Target, a phosphopantetheine-binding protein from Actinomycetes: MADDSSQVSSDGELADRVARIWRDVLNAHDRSAQATFFDLGGQSIAAVRIAGRVEDELGIQVDVGMLFEDSDLDGFTRHVRAMAGQSDAPAAGA

Starting antibody Fv: VH: QVQLVQSGAEVKKPGASVKVSCKAFGYIFTDYSMHWVRQAPGQGLEWVGWIGPYNGKTRYAQKFQGRVTMTRDTSISTAYMELSRLRSDDTAVYYCARFVLTLKKSQHSWGQGTMVTVSS VL: DIQMTQSPSSVSASVGDRVTIACQASQYLFAYLNWYQQRPGKAPQLLIYKASTLQSGVPSRFSGSGSGTDFTLTINSLQPEDFATYYCQQLLGDHMTFGGGTKLEIK

Backbone model:
Amino acid sequence: MADDSSQVSSDGELADRVARIWRDVLNAHDRSAQATFFDLGGQSIAAVRIAGRVEDELGIQVDVGMLFEDSDLDGFTRHVRAMAGQSDAPAAGA
Amino acid sequence: QVQLVQSGAEVKKPGASVKVSCKAFGYIFTDYSMHWVRQAPGQGLEWVGWIGPYNGKTRYAQKFQGRVTMTRDTSISTAYMELSRLRSDDTAVYYCARFVLTLKKSQHSWGQGTMVTVSS
Amino acid sequence: DIQMTQSPSSVSASVGDRVTIACQASQYLFAYLNWYQQRPGKAPQLLIYKASTLQSGVPSRFSGSGSGTDFTLTINSLQPEDFATYYCQQLLGDHMTFGGGTKLEIK
Repeated sequence: MADDSSQVSSDGELADRVARIWRDVLNAHDRSAQATFFDLGGQSIAAVRIAGRVEDELGIQVDVGMLFEDSDLDGFTRHVRAMAGQSDAPAAGA
Repeated sequence: QVQLVQSGAEVKKPGASVKVSCKAFGYIFTDYSMHWVRQAPGQGLEWVGWIGPYNGKTRYAQKFQGRVTMTRDTSISTAYMELSRLRSDDTAVYYCARFVLTLKKSQHSWGQGTMVTVSS
Repeated sequence: DIQMTQSPSSVSASVGDRVTIACQASQYLFAYLNWYQQRPGKAPQLLIYKASTLQSGVPSRFSGSGSGTDFTLTINSLQPEDFATYYCQQLLGDHMTFGGGTKLEIK
């Protein structure tokens, strides 16, 4: 049983790790940070690989379907942060 | 507990427009996309499109391109779908829905539906 | 778009029967396929997600199986409350899509 609860202790560390996963899976090391998932050739295999690596390396469960909303890296990083921080009881409806 | 509450039923004539609202409760509205799905009487579910949390980006099914506009007002946690140039085959129940799928959780919620009737 | 082909379109069965519903995707989904139950006059309700995981509160007589492109929903001891229409759904395409639905009628 590995205890890795301190892996994602800051937003900057999280963003760097997410960026590495994104660029590795999408082969995007030489690409604009504004290129989207589909611009980078994203498809179902890539989406599952990204989500799987985020879970394995960061311990964060992400919505695989969100990748098909065709975000760029910043948009995906926001999603990962939201999943890490949990959506709390509602700003919606307040 | 997520709740999506939609505006009431509408009766429209062909050529008109309709705007359906969906107010969200129980989650941080700006962190999630909102989907719209319709169902004609006696027919299956048909995806209309979504409006995303990042920059309000939208995606529409090909069938609805040019006739549908999805918007939101984040200050009141409300999403909107407007369908223009209505015709009789647009008669359907229109649902808003939130779909979130992770390996360990399902957070799928549907509004109660809004019946839109298009008739002469 | 990922097309979802669902069969049969309807089935009539008796209480206690075993019913099997199939869904085929035009692209590889891994296990990212959901099943919904929709009772007349109600919004659809999630039954199974990620091909085989039962949503909380769903009776164990429901099961899902498959991966890739071919998926199955099984009801092992049909009850009167299972009269409904069932849909598969995928979330991995650039457009979300549903199967055409299977209407289950109880004799």

The site was largely helical, combining a hydrophobic patch (F38, I45, V48, F68), acidic residues (D63, E69, D70) and a helix bearing R78, A82 and M83. The light chain covered the hydrophobic patch, and the heavy chain met the rest.

Antibody residues carry H: or L: for the heavy or light chain and are numbered sequentially along each; target residues have no prefix. All structures and outcomes described here were predicted by a model, and none came from experiment. Each round was compared with the working design, the best variant up to that point.

## Round 1: CDR-H3, L1 and L3

H:K104G, L:Y32M and L:L92M replaced residues that lay against Q61, V48, and the S44/F68 pair, respectively. The triple mutant was expected to bind as avidly as the starting design, which was retained.

L:M92 kept the leucine's partners, L:M32 shifted to V64, and H:G104 only grazed E55 and Q61. The salt bridge from H:R59 to D70 disappeared. The flexible methionines may have preserved enough hydrophobic contact.

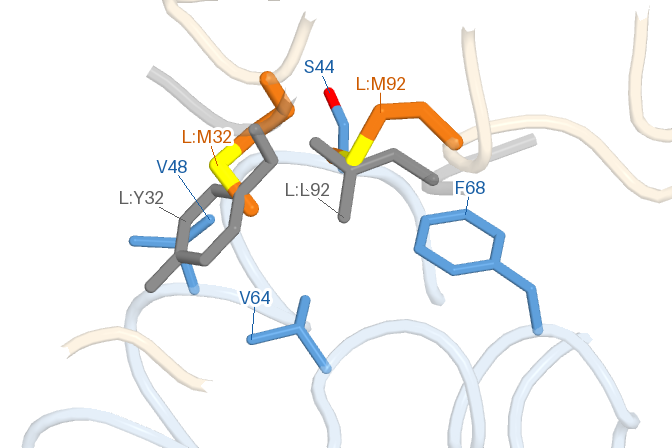
L:L92M and L:Y32M are shown with S44, V48, V64 and F68, with old side chains gray, new ones orange and target residues blue. Dashes in these pictures mark polar contacts in a single prediction; the text follows the consensus of the predictions, so the two can differ.

## Round 2: Light position 92

L:L92F enlarged the CDR-L3 leucine that touched S44 and F68. As modeled, it appeared to leave binding unaffected and was not kept. The ring held both contacts and also reached V48, suggesting that there was room here but little reward for filling it.

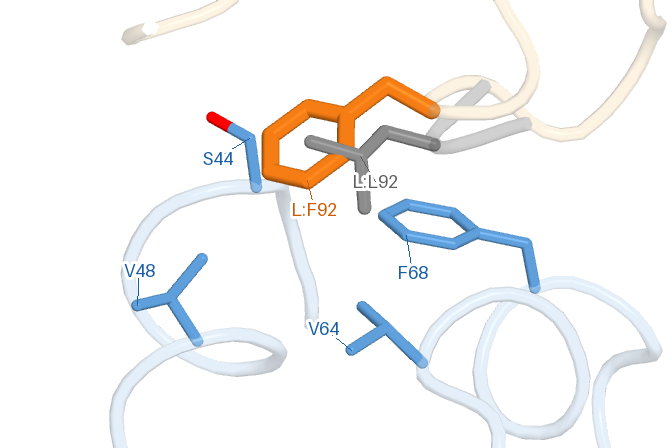
L:L92F is shown with S44, V48, V64 and F68.

## Round 3: CDR-H2, H3 and L3

H:G52Y, H:L103G and L:L92N came together. H:G52 had grazed E69 and H:L103 had grazed E55, while L:L92 rested on S44 and F68. The variant's affinity was estimated to be far lower than that of the working design, and it was dropped.

The antibody could not be placed reliably on the target, so no new contacts could be read. Losing two hydrophobic leucines may have mattered, but no single mutation could be blamed.

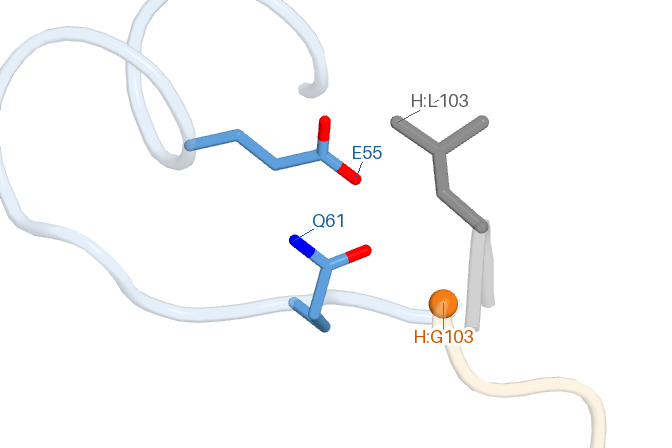
H:L103G is shown near E55 and Q61, with the variant laid onto the earlier design's pose.

## Round 4: Heavy position 108

H:H108A shortened a CDR-H3 histidine that had no stable contact with the target. It was predicted to be highly favorable for binding and entered the working design.

The alanine made no stable contact either, and L:L92 lost its hold on F68, so the contacts did not explain the gain. A smaller side chain might have let the loop settle into a more suitable shape.

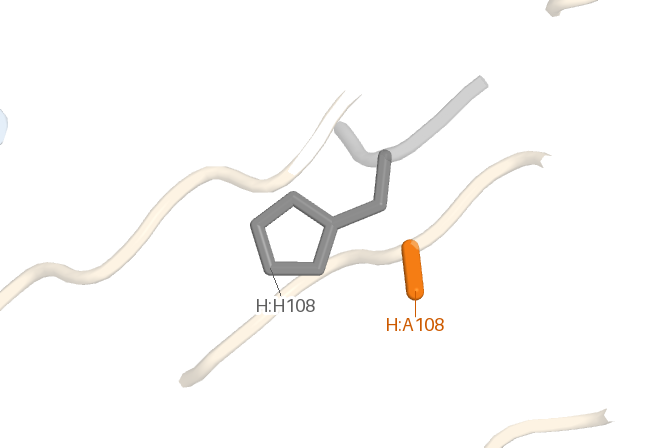
H:H108A is shown, with no target residue close enough to draw.

## Round 5: CDR-H2 and L3

H:R59N was combined with L:L92F and L:G93V. By now H:R59 only brushed F38, F68, E69 and D70, while L:L92 touched S44 and L:G93 skimmed F68. Bearing these mutations, the antibody bound much less strongly in the model, and none was kept.

H:N59 lost steady contact, L:F92 met S44, V48 and V64, and L:V93 grazed S44 and F68. Elsewhere, H:V100 came away from D63, and L:D94 from F38. Since L:L92F alone had been tolerated earlier, the other mutations or the combination seemed the likelier cause.

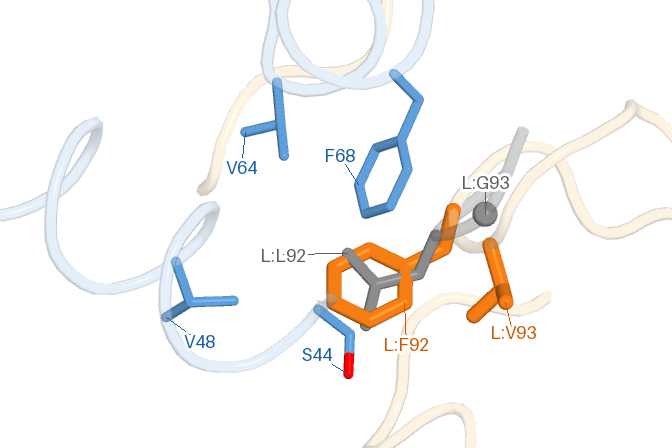
L:L92F and L:G93V are shown with S44, V48, V64 and F68.

## Round 6: Heavy position 28

H:I28Q put a polar side chain in place of a CDR-H1 isoleucine that just reached Q86. According to the prediction, the variant bound about as well as the working design, which stood. The glutamine's contact with Q86 was equally faint, as would suit a peripheral position.

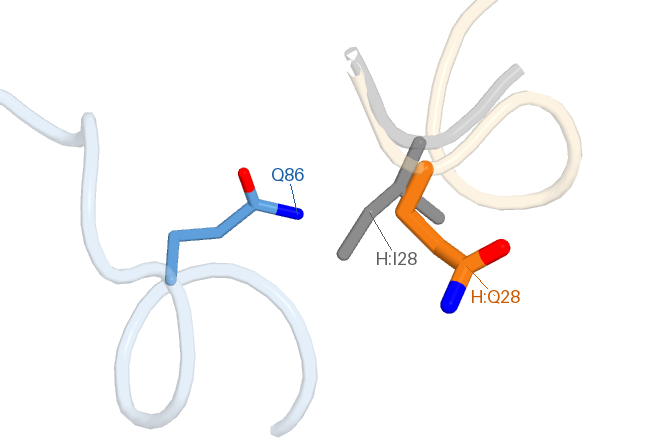
H:I28Q is shown beside Q86.

## Round 7: Heavy position 52

H:G52Y, this time alone, added a ring where glycine had grazed E69. The mutant was expected to bind as avidly as the working design and was not adopted.

The tyrosine lay against M66 and hydrogen-bonded to R78, gains perhaps offset by the cost of fitting it in. This suggested that it had not caused the round 3 loss by itself, although the background now differed.

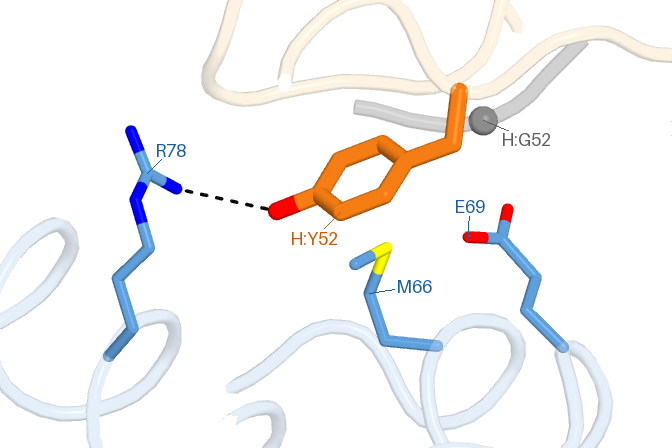
H:G52Y is shown with M66, E69 and R78.

## Round 8: Heavy position 53

H:P53A replaced a CDR-H2 proline that rested on M66. As modeled, it appeared to enhance binding, and it joined H:H108A in the working design.

The alanine's backbone hydrogen-bonded to E69. Proline has no amide hydrogen, so supplying one beside a carboxylate was a plausible source of the gain. Nearby, H:S33 lost its hydrogen bond to E69, and the H:T30 backbone gained one to R78.

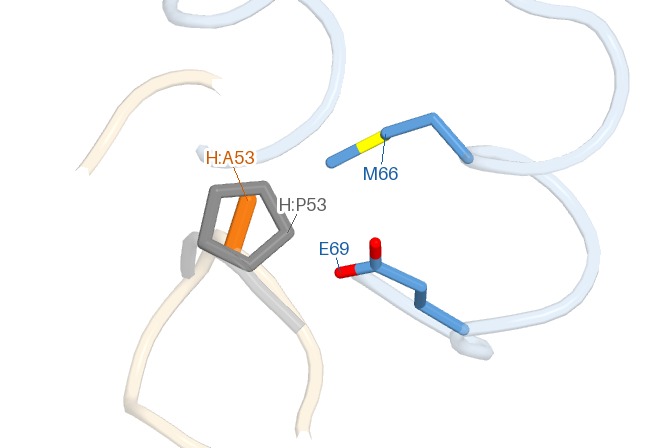
H:P53A is shown with M66 and E69.

## Round 9: Light position 94

L:D94E lengthened the CDR-L3 aspartate lying against F38. Affinity was estimated to be close to that of the working design, so the aspartate stayed. Glutamate also touched F38, while the H:T30 backbone bond to R78 was lost. One acid probably offered the aromatic ring little more than the other.

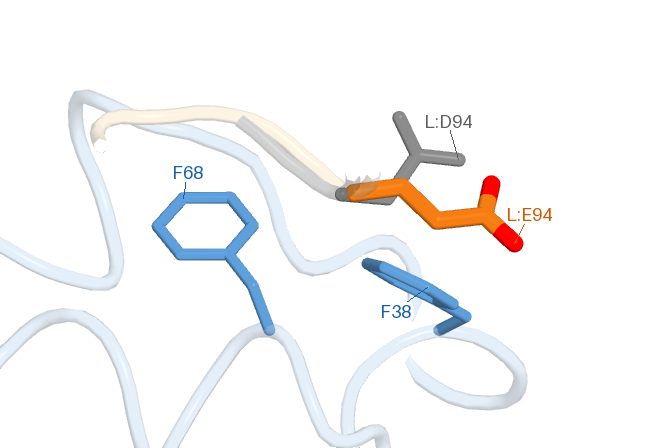
L:D94E is shown with F38 and F68.

## Round 10: Heavy position 30

H:T30V removed the hydroxyl from a CDR-H1 threonine that hydrogen-bonded to R78 through both backbone and side chain. It was predicted to be neutral for binding and was left out. Valine made no lasting contact, so those bonds may have been worth little more than the bonds to water that could replace them.

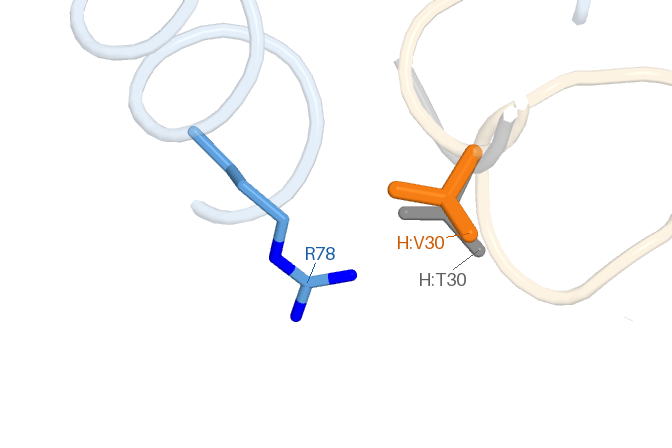
H:T30V is shown beside R78.

## Round 11: Heavy position 59

H:R59I removed the charge from the arginine that brushed F38, F68, E69 and D70. With this mutation, the modeled antibody bound with about unchanged strength, and the arginine was retained.

Isoleucine lightly touched F68 and E69, and H:D31 lost contact with A82. The positive charge appeared dispensable, making its removal an unlikely sole explanation for round 5.

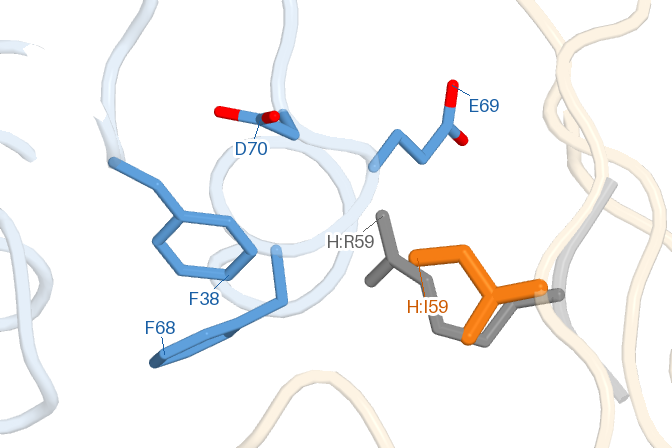
H:R59I is shown with F38, F68, E69 and D70.

## Round 12: Light position 32

L:Y32V shrank the CDR-L1 tyrosine that leaned on V48. According to the prediction, the variant bound worse than the working design, and it was discarded.

Valine had no steady contact with the target. H:Y54 gained a contact with S71, and H:T30 lost its backbone bond to R78. Reach probably mattered here, since the longer methionine had still touched the target in the tolerated round 1 combination.

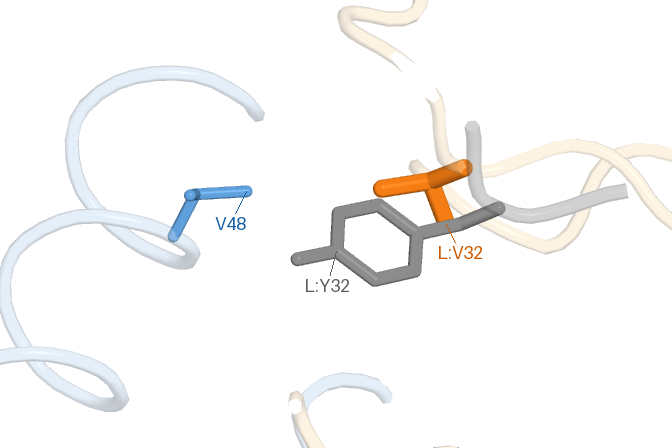
L:Y32V is shown beside V48.

## Round 13: Heavy position 50 with CDR-L3

H:W50F, L:D94P and L:M96V were introduced together. The tryptophan had lain against F68 and E69 and the aspartate against F38, while the methionine had no steady partner on the target. The variant was expected to bind more avidly than the working design, and all three mutations were carried forward.

H:F50 kept the contact with E69, L:P94 met both F38 and F68, and L:V96 stayed off the target. H:S33 regained its bond to E69 and H:R59 settled against F38, while H:D31 left A82. A nonpolar proline may have suited the phenylalanines better than an acid did, but its share of the gain was not isolated.

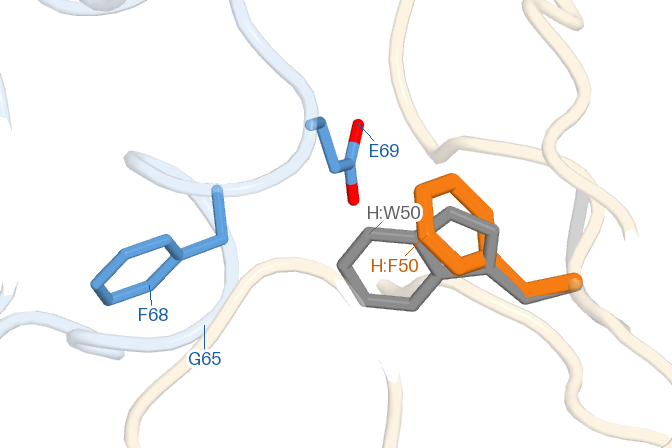
H:W50F is shown with G65, F68 and E69.

## Round 14: CDR-H1, H2 and L3

H:S33V, H:Y54E and L:P94M came next. The serine had hydrogen-bonded to E69, and the proline had touched F38 and F68. The tyrosine had lain across M66, R78 and H79, hydrogen-bonding to the last. The set was predicted to be unfavorable for binding and was rejected.

H:V33 touched E69 without a hydrogen bond, H:E54 formed a salt bridge with R78, and L:M94 reached only F38. H:D31 gained contact with M83, but the H:A53 bond to E69 and the H:K57 salt bridge to D70 were lost. The new charge pair apparently could not repay these scattered losses.

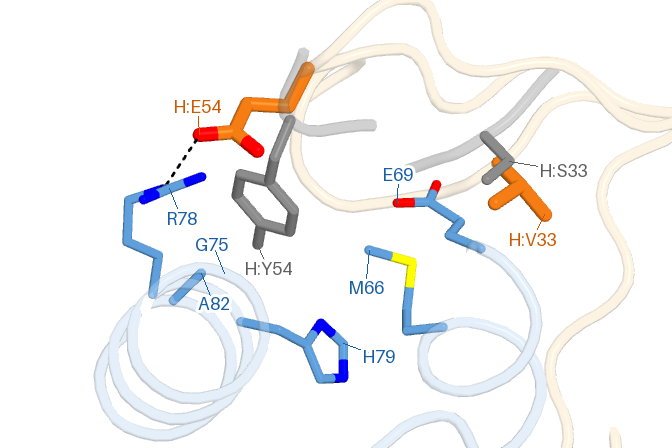
H:Y54E and H:S33V are shown with M66, E69, G75, R78, H79 and A82.

## Round 15: CDR-H2, L1 and L3

H:A53G, L:F30M and L:G93S changed the alanine bonded to E69, the phenylalanine covering I45 and V48, and the glycine skimming F68. Bearing all three, the antibody bound with similar computed strength, and the working design stood.

H:G53 only grazed E69, L:M30 held on to V48, and L:S93 brushed S44 and F68. H:Y54 left M66, and H:R59 lost a hydrogen bond to the F68 backbone. New hydrogen bonds from H:S33 and H:N55 to E69, and from H:T102 to Q61, may have compensated.

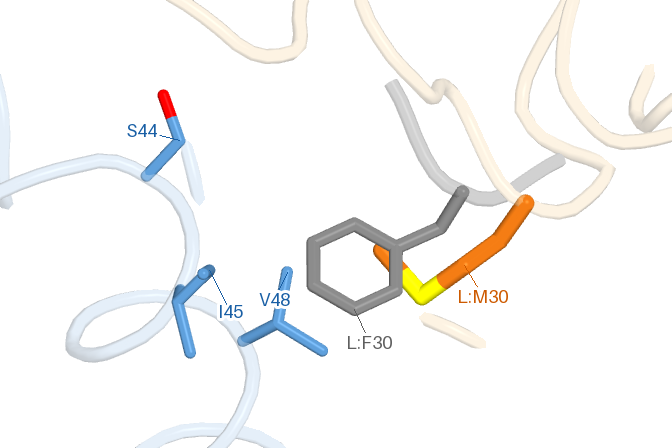
L:F30M is shown with S44, I45 and V48.

## Round 16: CDR-H2, H3 and L1

H:F50W accompanied H:K104R and L:A31V. The phenylalanine had touched E69, the lysine had lain along E55 and Q61 with a salt bridge to E55, and the alanine had no stable contact. According to the prediction, binding hardly differed from that of the working design, which was kept.

H:W50 and H:R104 reproduced the old contacts, and L:V31 remained unengaged. H:T102 gained a hydrogen bond to Q61, while H:R59 lost its F38 contact and its bond to F68. Tolerance of the restored tryptophan hinted that H:W50F had not driven the round 13 gain alone.

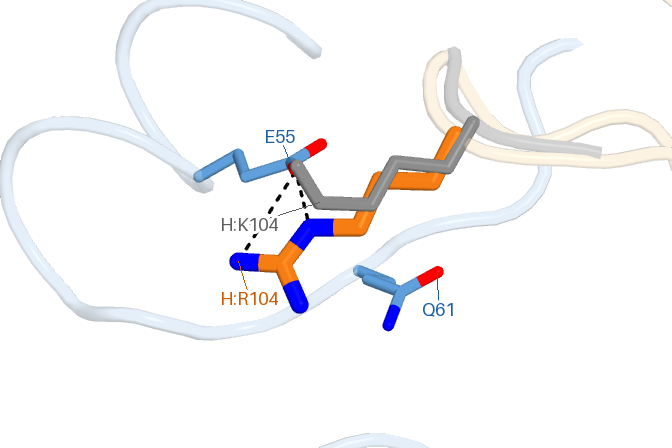
H:K104R is shown with E55 and Q61.

## The best design and what the target favored

The round 13 variant ranked highest, with predicted binding far better than that of the start. It carried H:W50F, H:P53A, H:H108A, L:D94P and L:M96V.

Its sequence: VH: QVQLVQSGAEVKKPGASVKVSCKAFGYIFTDYSMHWVRQAPGQGLEWVGFIGAYNGKTRYAQKFQGRVTMTRDTSISTAYMELSRLRSDDTAVYYCARFVLTLKKSQASWGQGTMVTVSS VL: DIQMTQSPSSVSASVGDRVTIACQASQYLFAYLNWYQQRPGKAPQLLIYKASTLQSGVPSRFSGSGSGTDFTLTINSLQPEDFATYYCQQLLGPHVTFGGGTKLEIK

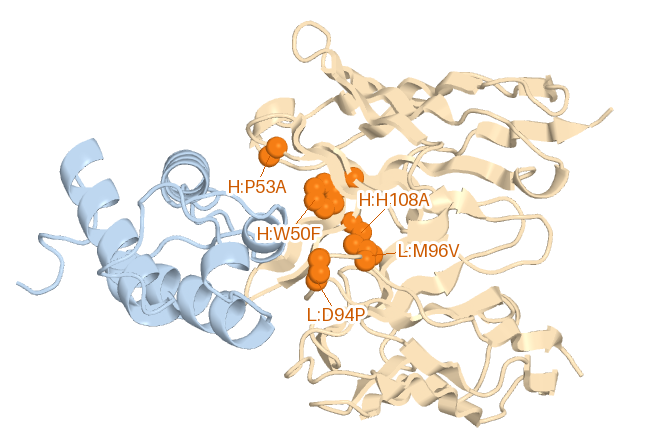
The whole final complex is shown with the target pale blue, the antibody pale orange and side chains that differ from the start as orange spheres.

In this confidently modeled interface, the predictions favored polar partners for the target's acids: H:S33 and the H:A53 backbone for E69, the H:L101 backbone for D63, and positive side chains at H:57 and H:104 for D70 and E55. Aromatic H:Y54 and H:Y32 covered M66, R78, H79 and M83.

On the hydrophobic patch, they favored side chains with enough reach at L:30 and L:32, either aromatic or, within tolerated combinations, methionine. Leucine, methionine or phenylalanine could serve at L:92, and proline at L:94 belonged to a favorable set. The largest predicted gain came from a small residue at H:108, outside direct contact, whereas extra contacts from H:52 or L:92 brought no clear benefit.

The predictions argued against short valine at L:32, proline at H:53 and histidine at H:108. They also disfavored combinations that stripped the leucines from H:103 and L:92, paired asparagine at H:59 with a bulkier CDR-L3, or disturbed the bonds around E69 and D70 while removing the ring at H:54.